# Mutations at the interface between a nanobody and lactoylglutathione lyase

A glutamate on a loop of the target, lactoylglutathione lyase from Actinomycetes, lay where all three CDRs of the starting nanobody converged. All structures and outcomes were computed rather than measured, with each effect judged by comparing predicted interfaces.

Target sequence: MTALRIAHANIRTRDLKASVAFYRELGLEISGCLRLGEDATLVYLAAPGAPDLTIELAAHHHAPADFDRSPGSGHLALAVGDLDALVARLAKAGVQPESPPYHPGDRPDLRVCFVQDPSGVRVELIEGSFPTPKDELPAGLSGA

Starting nanobody: EVQLVESGGGLVQAGGSLRLSCVASGITLSGRSLAWYRQPPGNERDWVATINYYQKIYADSVKGRFTVSRDNAKNTLYLQMNSLEPEDTATYYCWDVANQIWGQGTLVTVSS

Backbone model:
């Protein structure tokens, strides 16, 4: 059973290449990628030596004009061991998740659930250790 | 005071369609996670769909038939229900995740 840890901070980027370049100047490197069908591409950035604590840059394709990418629109993610047990404990404490656990992008290896903290901050609960996904990077980011 | 008011329910024949609305007052729906639940007669409330801005998640029983959407300018959450079945008969509620607030419900009856 994997202990609870912080997995990533999610940022809804307006310009994926520009964001990657910015975080590279801060010393982060691309550590992975997750494609959620045709709807989103998620690029992970980590400091050397800390590959499991990432910034997740989310590019939402075909999003409607009012899709919110303002500061604060992202979320925090925690890796958790027993998602169903945690959801049950939260329900007893009066905290209802946004939905029952589900598979983003219908990926069977990824099972998550979102809650909100008392300030409205979205928190993603990811079942399992959540090794950084290794889907194919978008064109133009390989080898950078 | 935060209020959520559902409307658009009614009697419809199997195979038909309805669109439910949930109008919010006292809060702005933009940027919030919002959900639809339903309570069949004599049963517990069941989750139907959740929208957080662009992300839309559906119960297996309604996937492909129901669509959740939001109009931020009208501060309104929608549930488009197509290919309705008698098993969809229920009181439908909208729910604001952050404030843990329910609407009063709107009854949908699907006749065979």
């Amino acid at each position: 059973m994997t202990a609870l840890r912080i997995a990533h901070a999610n940022i809804r980027t307006r310009d994926l290449k520009a964001s990657v370049a910015f975080y590279r100047e801060l010393g982060l490197e691309i550590s992975g990628c997750l494609r959620l069908g045709e709807d989103a591409t998620l690029v992970y950035l980590a400091a050397p030596g800390a590959p499991d604590l990432t910034i997740e840059l989310a590019a939402h394709h075909h999003a409607p004009a009012d899709f919110d990418r303002s500061p604060g629109s992202g979320h925090l993610a925690l890796a958790v061991g027993d998602l169903d047990a945690l959801v049950a404990r939260l329900a007893k404490a009066g905290v209802q998740p946004e939905s029952p656990p589900y598979h983003p992008g219908d990926r069977p290896d990824l099972r998550v659930c979102f809650v909100q903290d008392p300030s409205g901050v979205r928190v993603e609960l990811i079942e399992g250790s959540f090794p950084t996904p290794k889907d194919e990077l978008p064109a133009g980011l390989s080898g950078a | 005071e935060v209020q959520l008011v559902e409307s658009g329910g009614g009697l419809v024949q199997a195979g038909g369609s309805l669109r439910l609305s949930c109008v919010a007052s006292g809060i702005t729906l933009s940027g919030r996670s919002l959900a639809w639940y339903r309570q069949p007669p004599g049963n517990e409330r069941d989750w139907v769909a959740t929208i957080n801005y662009y992300q839309k998640i559906y119960a297996d029983s309604v996937k492909g038939r129901f669509t959740v959407s939001r109009d931020n300018a009208k501060n309104t959450l929608y549930l488009q229900m197509n290919s309705l079945e008698p098993e969809d008969t229920a009181t439908y509620y909208c729910w604001d995740v952050a404030n843990q607030i329910w609407g009063q419900g709107t009854l949908v009856t699907v006749s065979s």

Residues were numbered sequentially along each chain, without an antibody scheme. The binder met this glutamate, Glu98, through Ser33, Thr50 and Val97. Its Tyr37 and Trp95 engaged target Gln96, while its Tyr53 and Tyr54 rested on target Phe67. Each trial modified the best design so far, termed the incumbent.

## Trial 1: Asn52Ser, Val97Ala and Ala98Arg

Introducing Asn52Ser, Val97Ala and Ala98Arg raised predicted affinity, and all three were retained. In CDR2, Ser52 hydrogen-bonded to target Arg122, which asparagine had only grazed. In CDR3, Arg98 reached target Gly120, and Trp95 gained contact with target Glu98 as the smaller Ala97 drew back. No single mutation could be credited.

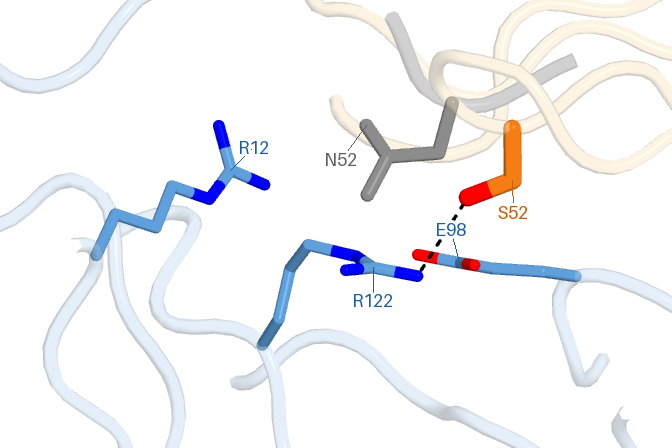
Asn52Ser near target Arg12, Glu98 and Arg122, with the old side chain gray, the new one orange and target residues blue. Only one of the repeated predictions is pictured each time, with dashes for its possible hydrogen bonds; the text follows the consensus of the predictions, so the two can differ.

## Trial 2: Ser30Ala, Ser52Gly and Gln100Leu

Ser30Ala, Ser52Gly and Gln100Leu were together predicted to be strongly affinity-reducing and were discarded. The variant could not be placed reliably, perhaps because glycine and leucine lacked the polar groups that had bonded Ser52 to target Arg122 and Gln100 to the backbone of target Gln96.

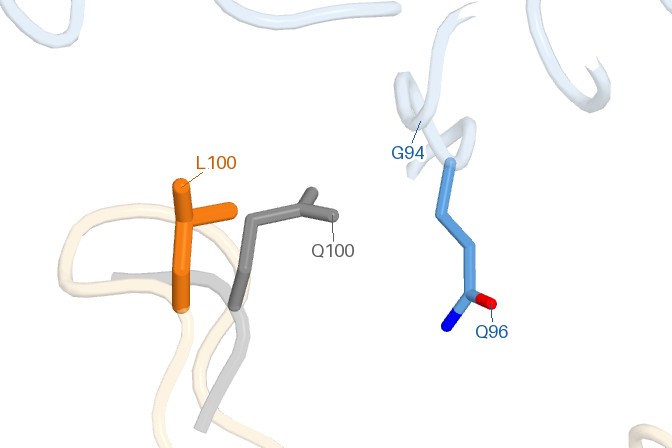
Gln100Leu beside target Gly94 and Gln96.

## Trial 3: Tyr54Trp, Trp95Leu and Arg98Leu

In the prediction, the Tyr54Trp, Trp95Leu and Arg98Leu variant looked like a worse binder than the incumbent. Tyr54 had spread across target His60, Ala63, Pro64 and Phe67, whereas tryptophan kept only His60. The smaller Leu95 lost target Pro97 and Glu98, and new packing between Leu98 and target Gln116 apparently did not compensate.

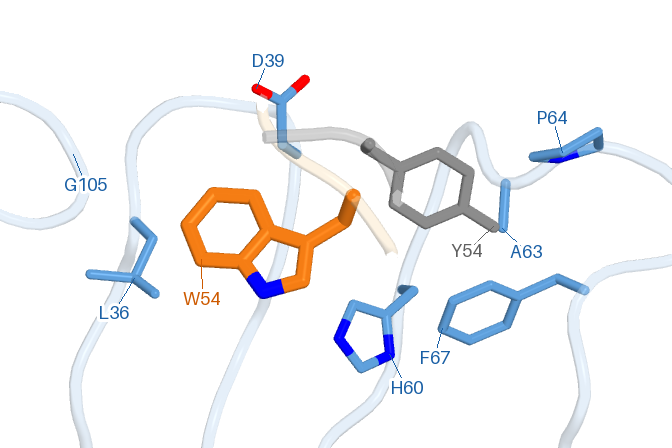
Tyr54Trp among target His60, Ala63, Pro64 and Phe67.

## Trial 4: Ser33Arg, Ile57Leu and Arg98Tyr

According to the model, Ser33Arg, Ile57Leu and Arg98Tyr probably lowered affinity sharply, so the incumbent stood. No dependable structure emerged. Ser33 in CDR1 had hydrogen-bonded to target Glu98, and arginine, despite its complementary charge, may have been too long for that space.

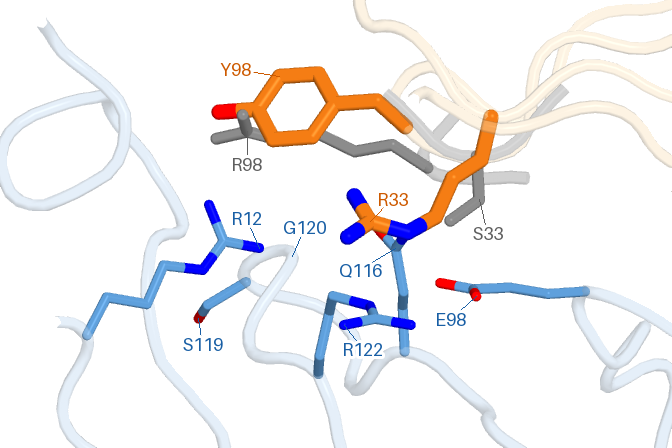
Ser33Arg and Arg98Tyr with target Glu98, Gln116, Gly120 and Arg122.

## Trial 5: Leu29Val, Thr50Tyr and Tyr53Pro

The predicted consequence of Leu29Val, Thr50Tyr and Tyr53Pro was strengthened binding, and this variant became the incumbent. Thr50 in CDR2 had bonded to the backbone of target Glu98. Tyrosine, whose hydroxyl reaches farther and can both donate and accept hydrogen bonds, engaged target Glu98 and Arg122.

Pro53 gave up packing against target Arg12 and Phe67 but formed a backbone hydrogen bond with target Asp68. Binder Tyr54 gained target Arg12 and His75, while Ser52 lost its bond to target Arg122. Val29 in CDR1 made no consistent contact, so the gain plausibly arose in CDR2.

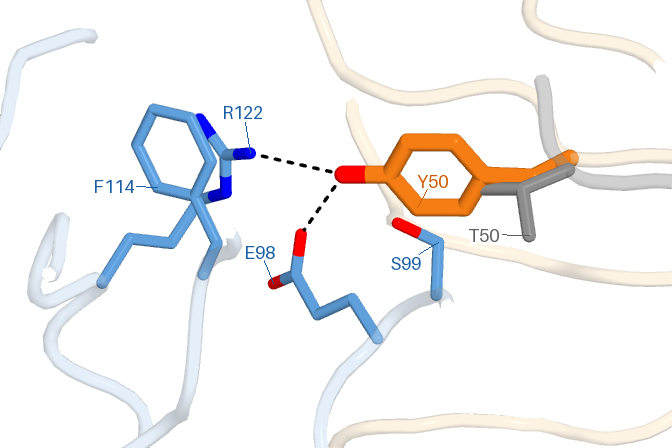
Thr50Tyr near target Glu98, Ser99 and Arg122.

## Trial 6: Pro53Trp and Ile57Leu

Introducing Pro53Trp and Ile57Leu lowered computed affinity, and neither was kept. Trp53 lay against target Arg12, His60 and Phe67, but the binder shifted, losing hydrogen bonds to target Asp68, His75 and Arg122. Leu57 still met target Tyr102, suggesting that the bulky indole may have caused the displacement.

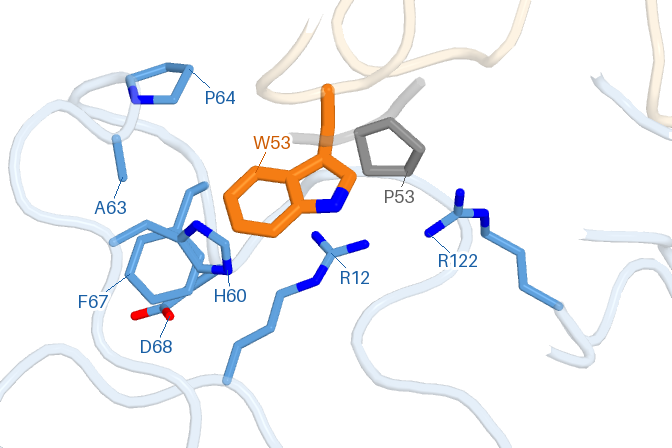
Pro53Trp with target Arg12, His60, Phe67 and Asp68.

## Trial 7: Ala35Ile, Tyr50Glu and Tyr54Arg

The model marked Ala35Ile, Tyr50Glu and Tyr54Arg as severely affinity-reducing, and they were dropped. Without a trustworthy complex, the cause remained uncertain. Repulsion was plausible, since Glu50 would face target Glu98 and Arg54 would approach target Arg12 and Arg122.

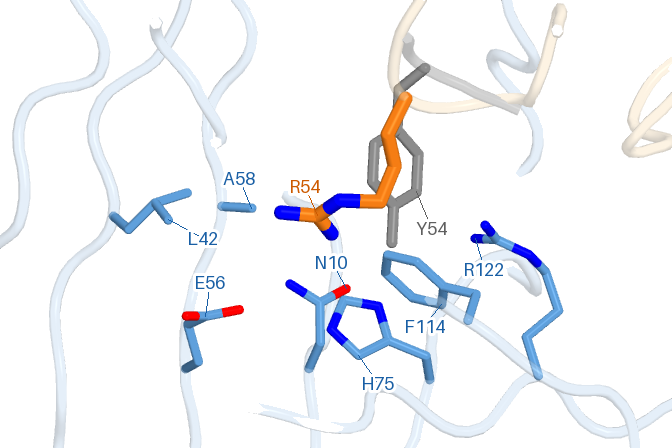
Tyr54Arg, laid onto the incumbent's pose, near target His75, Phe114 and Arg122.

## Trial 8: Gly31Asn, Tyr54Leu and Lys56Met

As modelled, the Gly31Asn, Tyr54Leu and Lys56Met variant looked far weaker than the incumbent. Its placement was unresolved. Leucine could not reproduce the hydrogen bonds from Tyr54 to target His75 and Arg122, nor methionine the salt bridge from Lys56 to target Asp66, and either loss may have contributed.

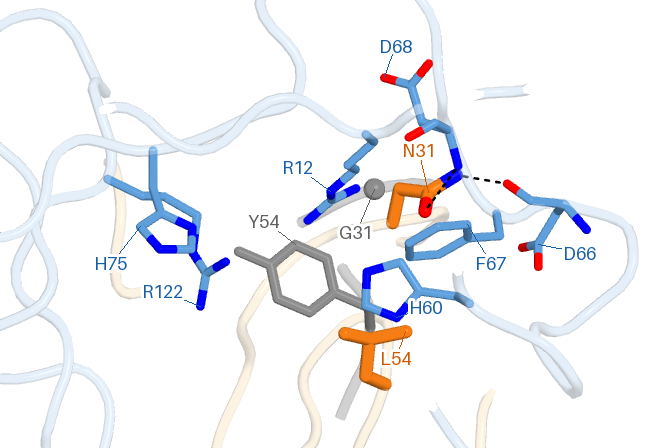
Tyr54Leu and Gly31Asn with target His60, Asp68, His75 and Arg122.

## Trial 9: Gly31Ile, Tyr50Trp and Tyr54Met

Per the model, Gly31Ile, Tyr50Trp and Tyr54Met probably reduced affinity greatly, leaving the incumbent in place. Ile31 touched target Asp68, but the binder moved and Pro53 lost its bond to that residue. Trp50 and Met54 both packed against the target without bonding to its Arg122, suggesting that nonpolar contact was a poor substitute for the tyrosine hydroxyls.

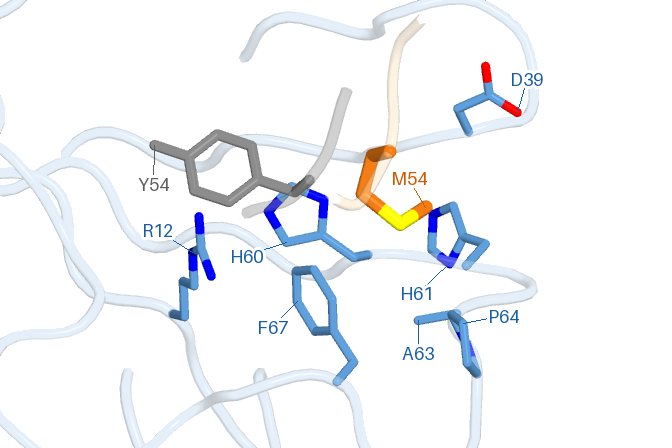
Tyr54Met beside target His60, Ala63 and Phe67.

## Trial 10: Ile51Val and Pro53Leu

The computed consequence of Ile51Val and Pro53Leu was weakened binding, and both were set aside. Position 51 had little contact before or after. Leu53 exchanged target Asp68 and Arg122 for Arg12 and Phe67, while Tyr54 lost its bond to target His75. As in trial 6, removing the rigid proline seemed to disturb its neighbour.

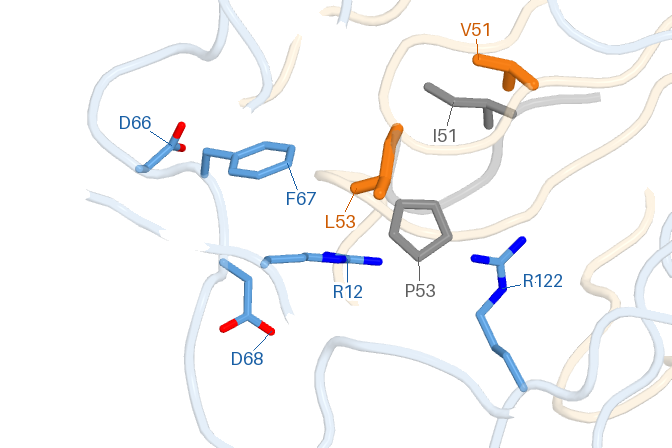
Pro53Leu and Ile51Val near target Arg12, Asp66, Phe67 and Asp68.

## Trial 11: Tyr50Phe, Tyr54Met and Ile57Tyr

Introducing Tyr50Phe, Tyr54Met and Ile57Tyr lowered expected affinity relative to the incumbent. Phe50 kept an aromatic ring but lost the hydrogen bonds to target Glu98 and Arg122. Met54 packed broadly without hydrogen bonding, and Tyr57 maintained contact with target Tyr102. The missing hydroxyls were again a likely cause, though neither was tested alone.

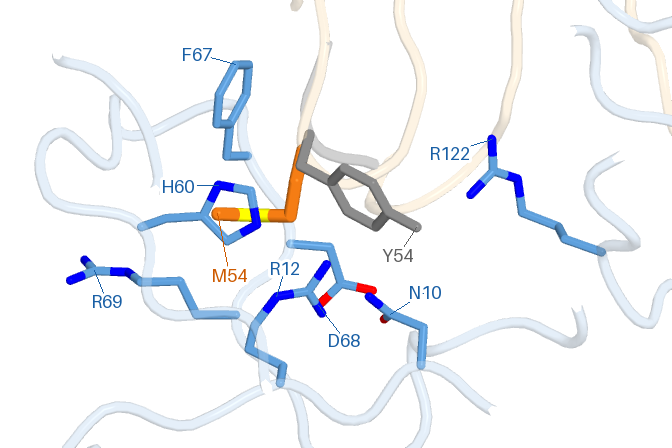
Tyr54Met among target Arg12, His60, Phe67, Asp68 and Arg69.

## Trial 12: Ile57Leu and Gln100Lys

Ile57Leu with Gln100Lys was predicted to be affinity-reducing and was not retained. Leu57 stayed against target Tyr102, but Lys100 in CDR3 lost glutamine's hold on target Gln96 and merely brushed target Gln116 and Asp117. The binder shifted and Pro53 released target Asp68, consistent with Gln100 having helped to set the orientation.

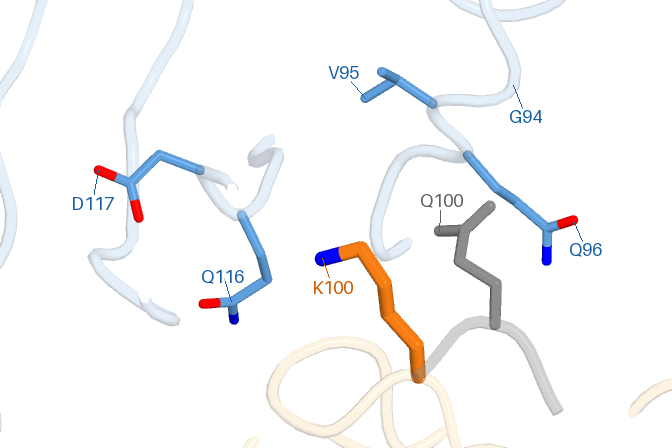
Gln100Lys near target Gln96, Gln116 and Asp117.

## Trial 13: Tyr50Lys, Gln55Ile and Ala97Asn

The Tyr50Lys, Gln55Ile and Ala97Asn variant looked, by computation, like a much poorer binder than the incumbent. No convincing binding mode was found. Lys50 might have suited target Glu98 yet repelled target Arg122, while Ile55 could not preserve glutamine's hydrogen bond to target Tyr102.

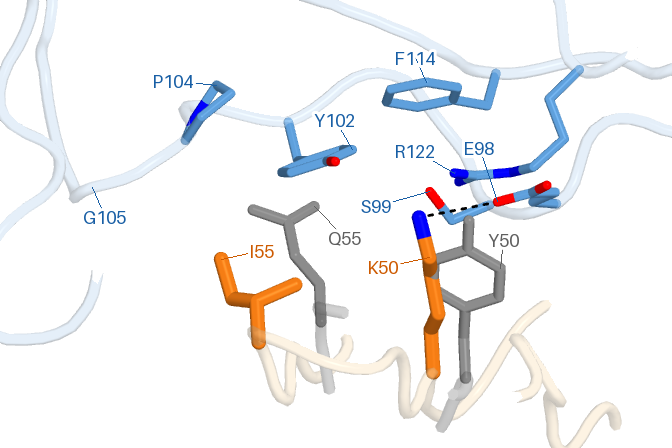
Tyr50Lys and Gln55Ile with target Glu98, Tyr102 and Arg122.

## Trial 14: Ser52Pro and Gln55Gly

According to the model, Ser52Pro and Gln55Gly probably boosted affinity, and both were carried forward. Their own contacts did not explain this, as Pro52 only skimmed target Arg122 and Gly55 relinquished target Tyr102.

Proline restricts a backbone and glycine permits unusual turns, so the pair may have reshaped CDR2. Binder Tyr50 gained target Tyr102, and Tyr54 moved from target Arg12 and His75 to bond with the backbone at target Asp39 and His62. Pro53 lost its bond to target Asp68, which therefore appeared dispensable.

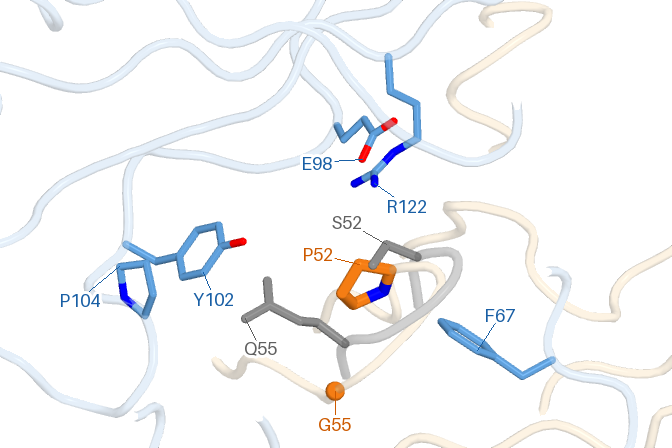
Gln55Gly and Ser52Pro near target Glu98, Tyr102 and Arg122.

## Trial 15: Pro53Arg and Tyr54Arg

The expected consequence of Pro53Arg and Tyr54Arg was greatly weakened binding, and the incumbent remained. The complex could not be modelled with confidence. The mutations removed the well-connected tyrosine and probably brought unfavourable positive charge near target Arg122, against which Pro53 had rested.

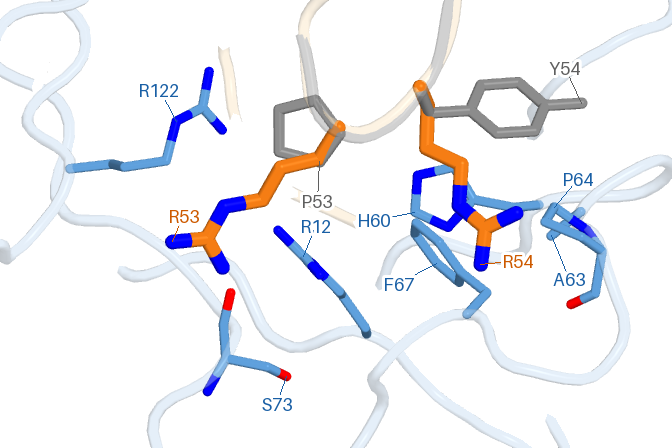
Tyr54Arg and Pro53Arg, laid onto the incumbent's pose, with target Arg12, His60, Phe67 and Arg122.

## The resulting design and the target's preferences

The best design came from trial 14 and differed from the start by Leu29Val, Thr50Tyr, Asn52Pro, Tyr53Pro, Gln55Gly, Val97Ala and Ala98Arg. Its predicted binding was far better than that of the starting nanobody, although confidence in the interface was moderate.

Final nanobody: EVQLVESGGGLVQAGGSLRLSCVASGITVSGRSLAWYRQPPGNERDWVAYIPPYGKIYADSVKGRFTVSRDNAKNTLYLQMNSLEPEDTATYYCWDARNQIWGQGTLVTVSS

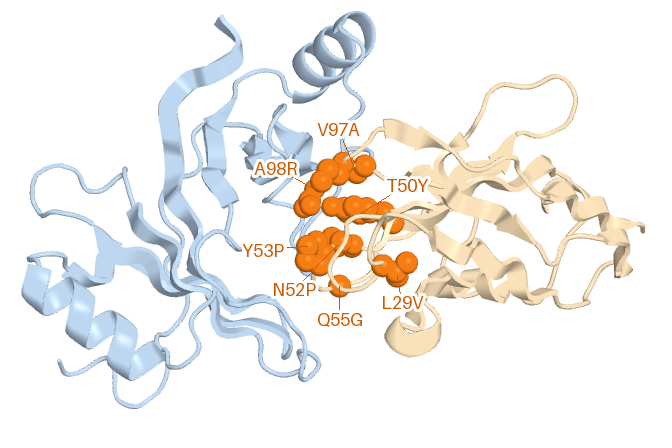
The final complex, with the target pale blue, the binder pale orange and side chains that differ from the start as orange spheres.

The predictions favoured a binder that surrounded target Glu98 with a small polar Ser33, an aromatic, hydrogen-bonding Tyr50, a broad Trp95 and a compact Ala97. Binder Tyr37 and Gln100 supplied neutral hydrogen bonds to target Gln96, Arg98 reached target Gln116, and hydrophobic Ile57 covered target Tyr102. At the target's loop from His60 to Phe67, the preferred partner was Tyr54, apparently positioned by Pro52, Pro53 and Gly55.

The predictions argued against replacing either tyrosine at binder positions 50 and 54, adding bulk at 53, or placing charge at 33, 50, 53, 54 or 100. Because mutations always came in groups, these preferences remained inferences, but together they favoured uncharged, hydrogen-bonding aromatic residues on a CDR2 shaped by proline and glycine.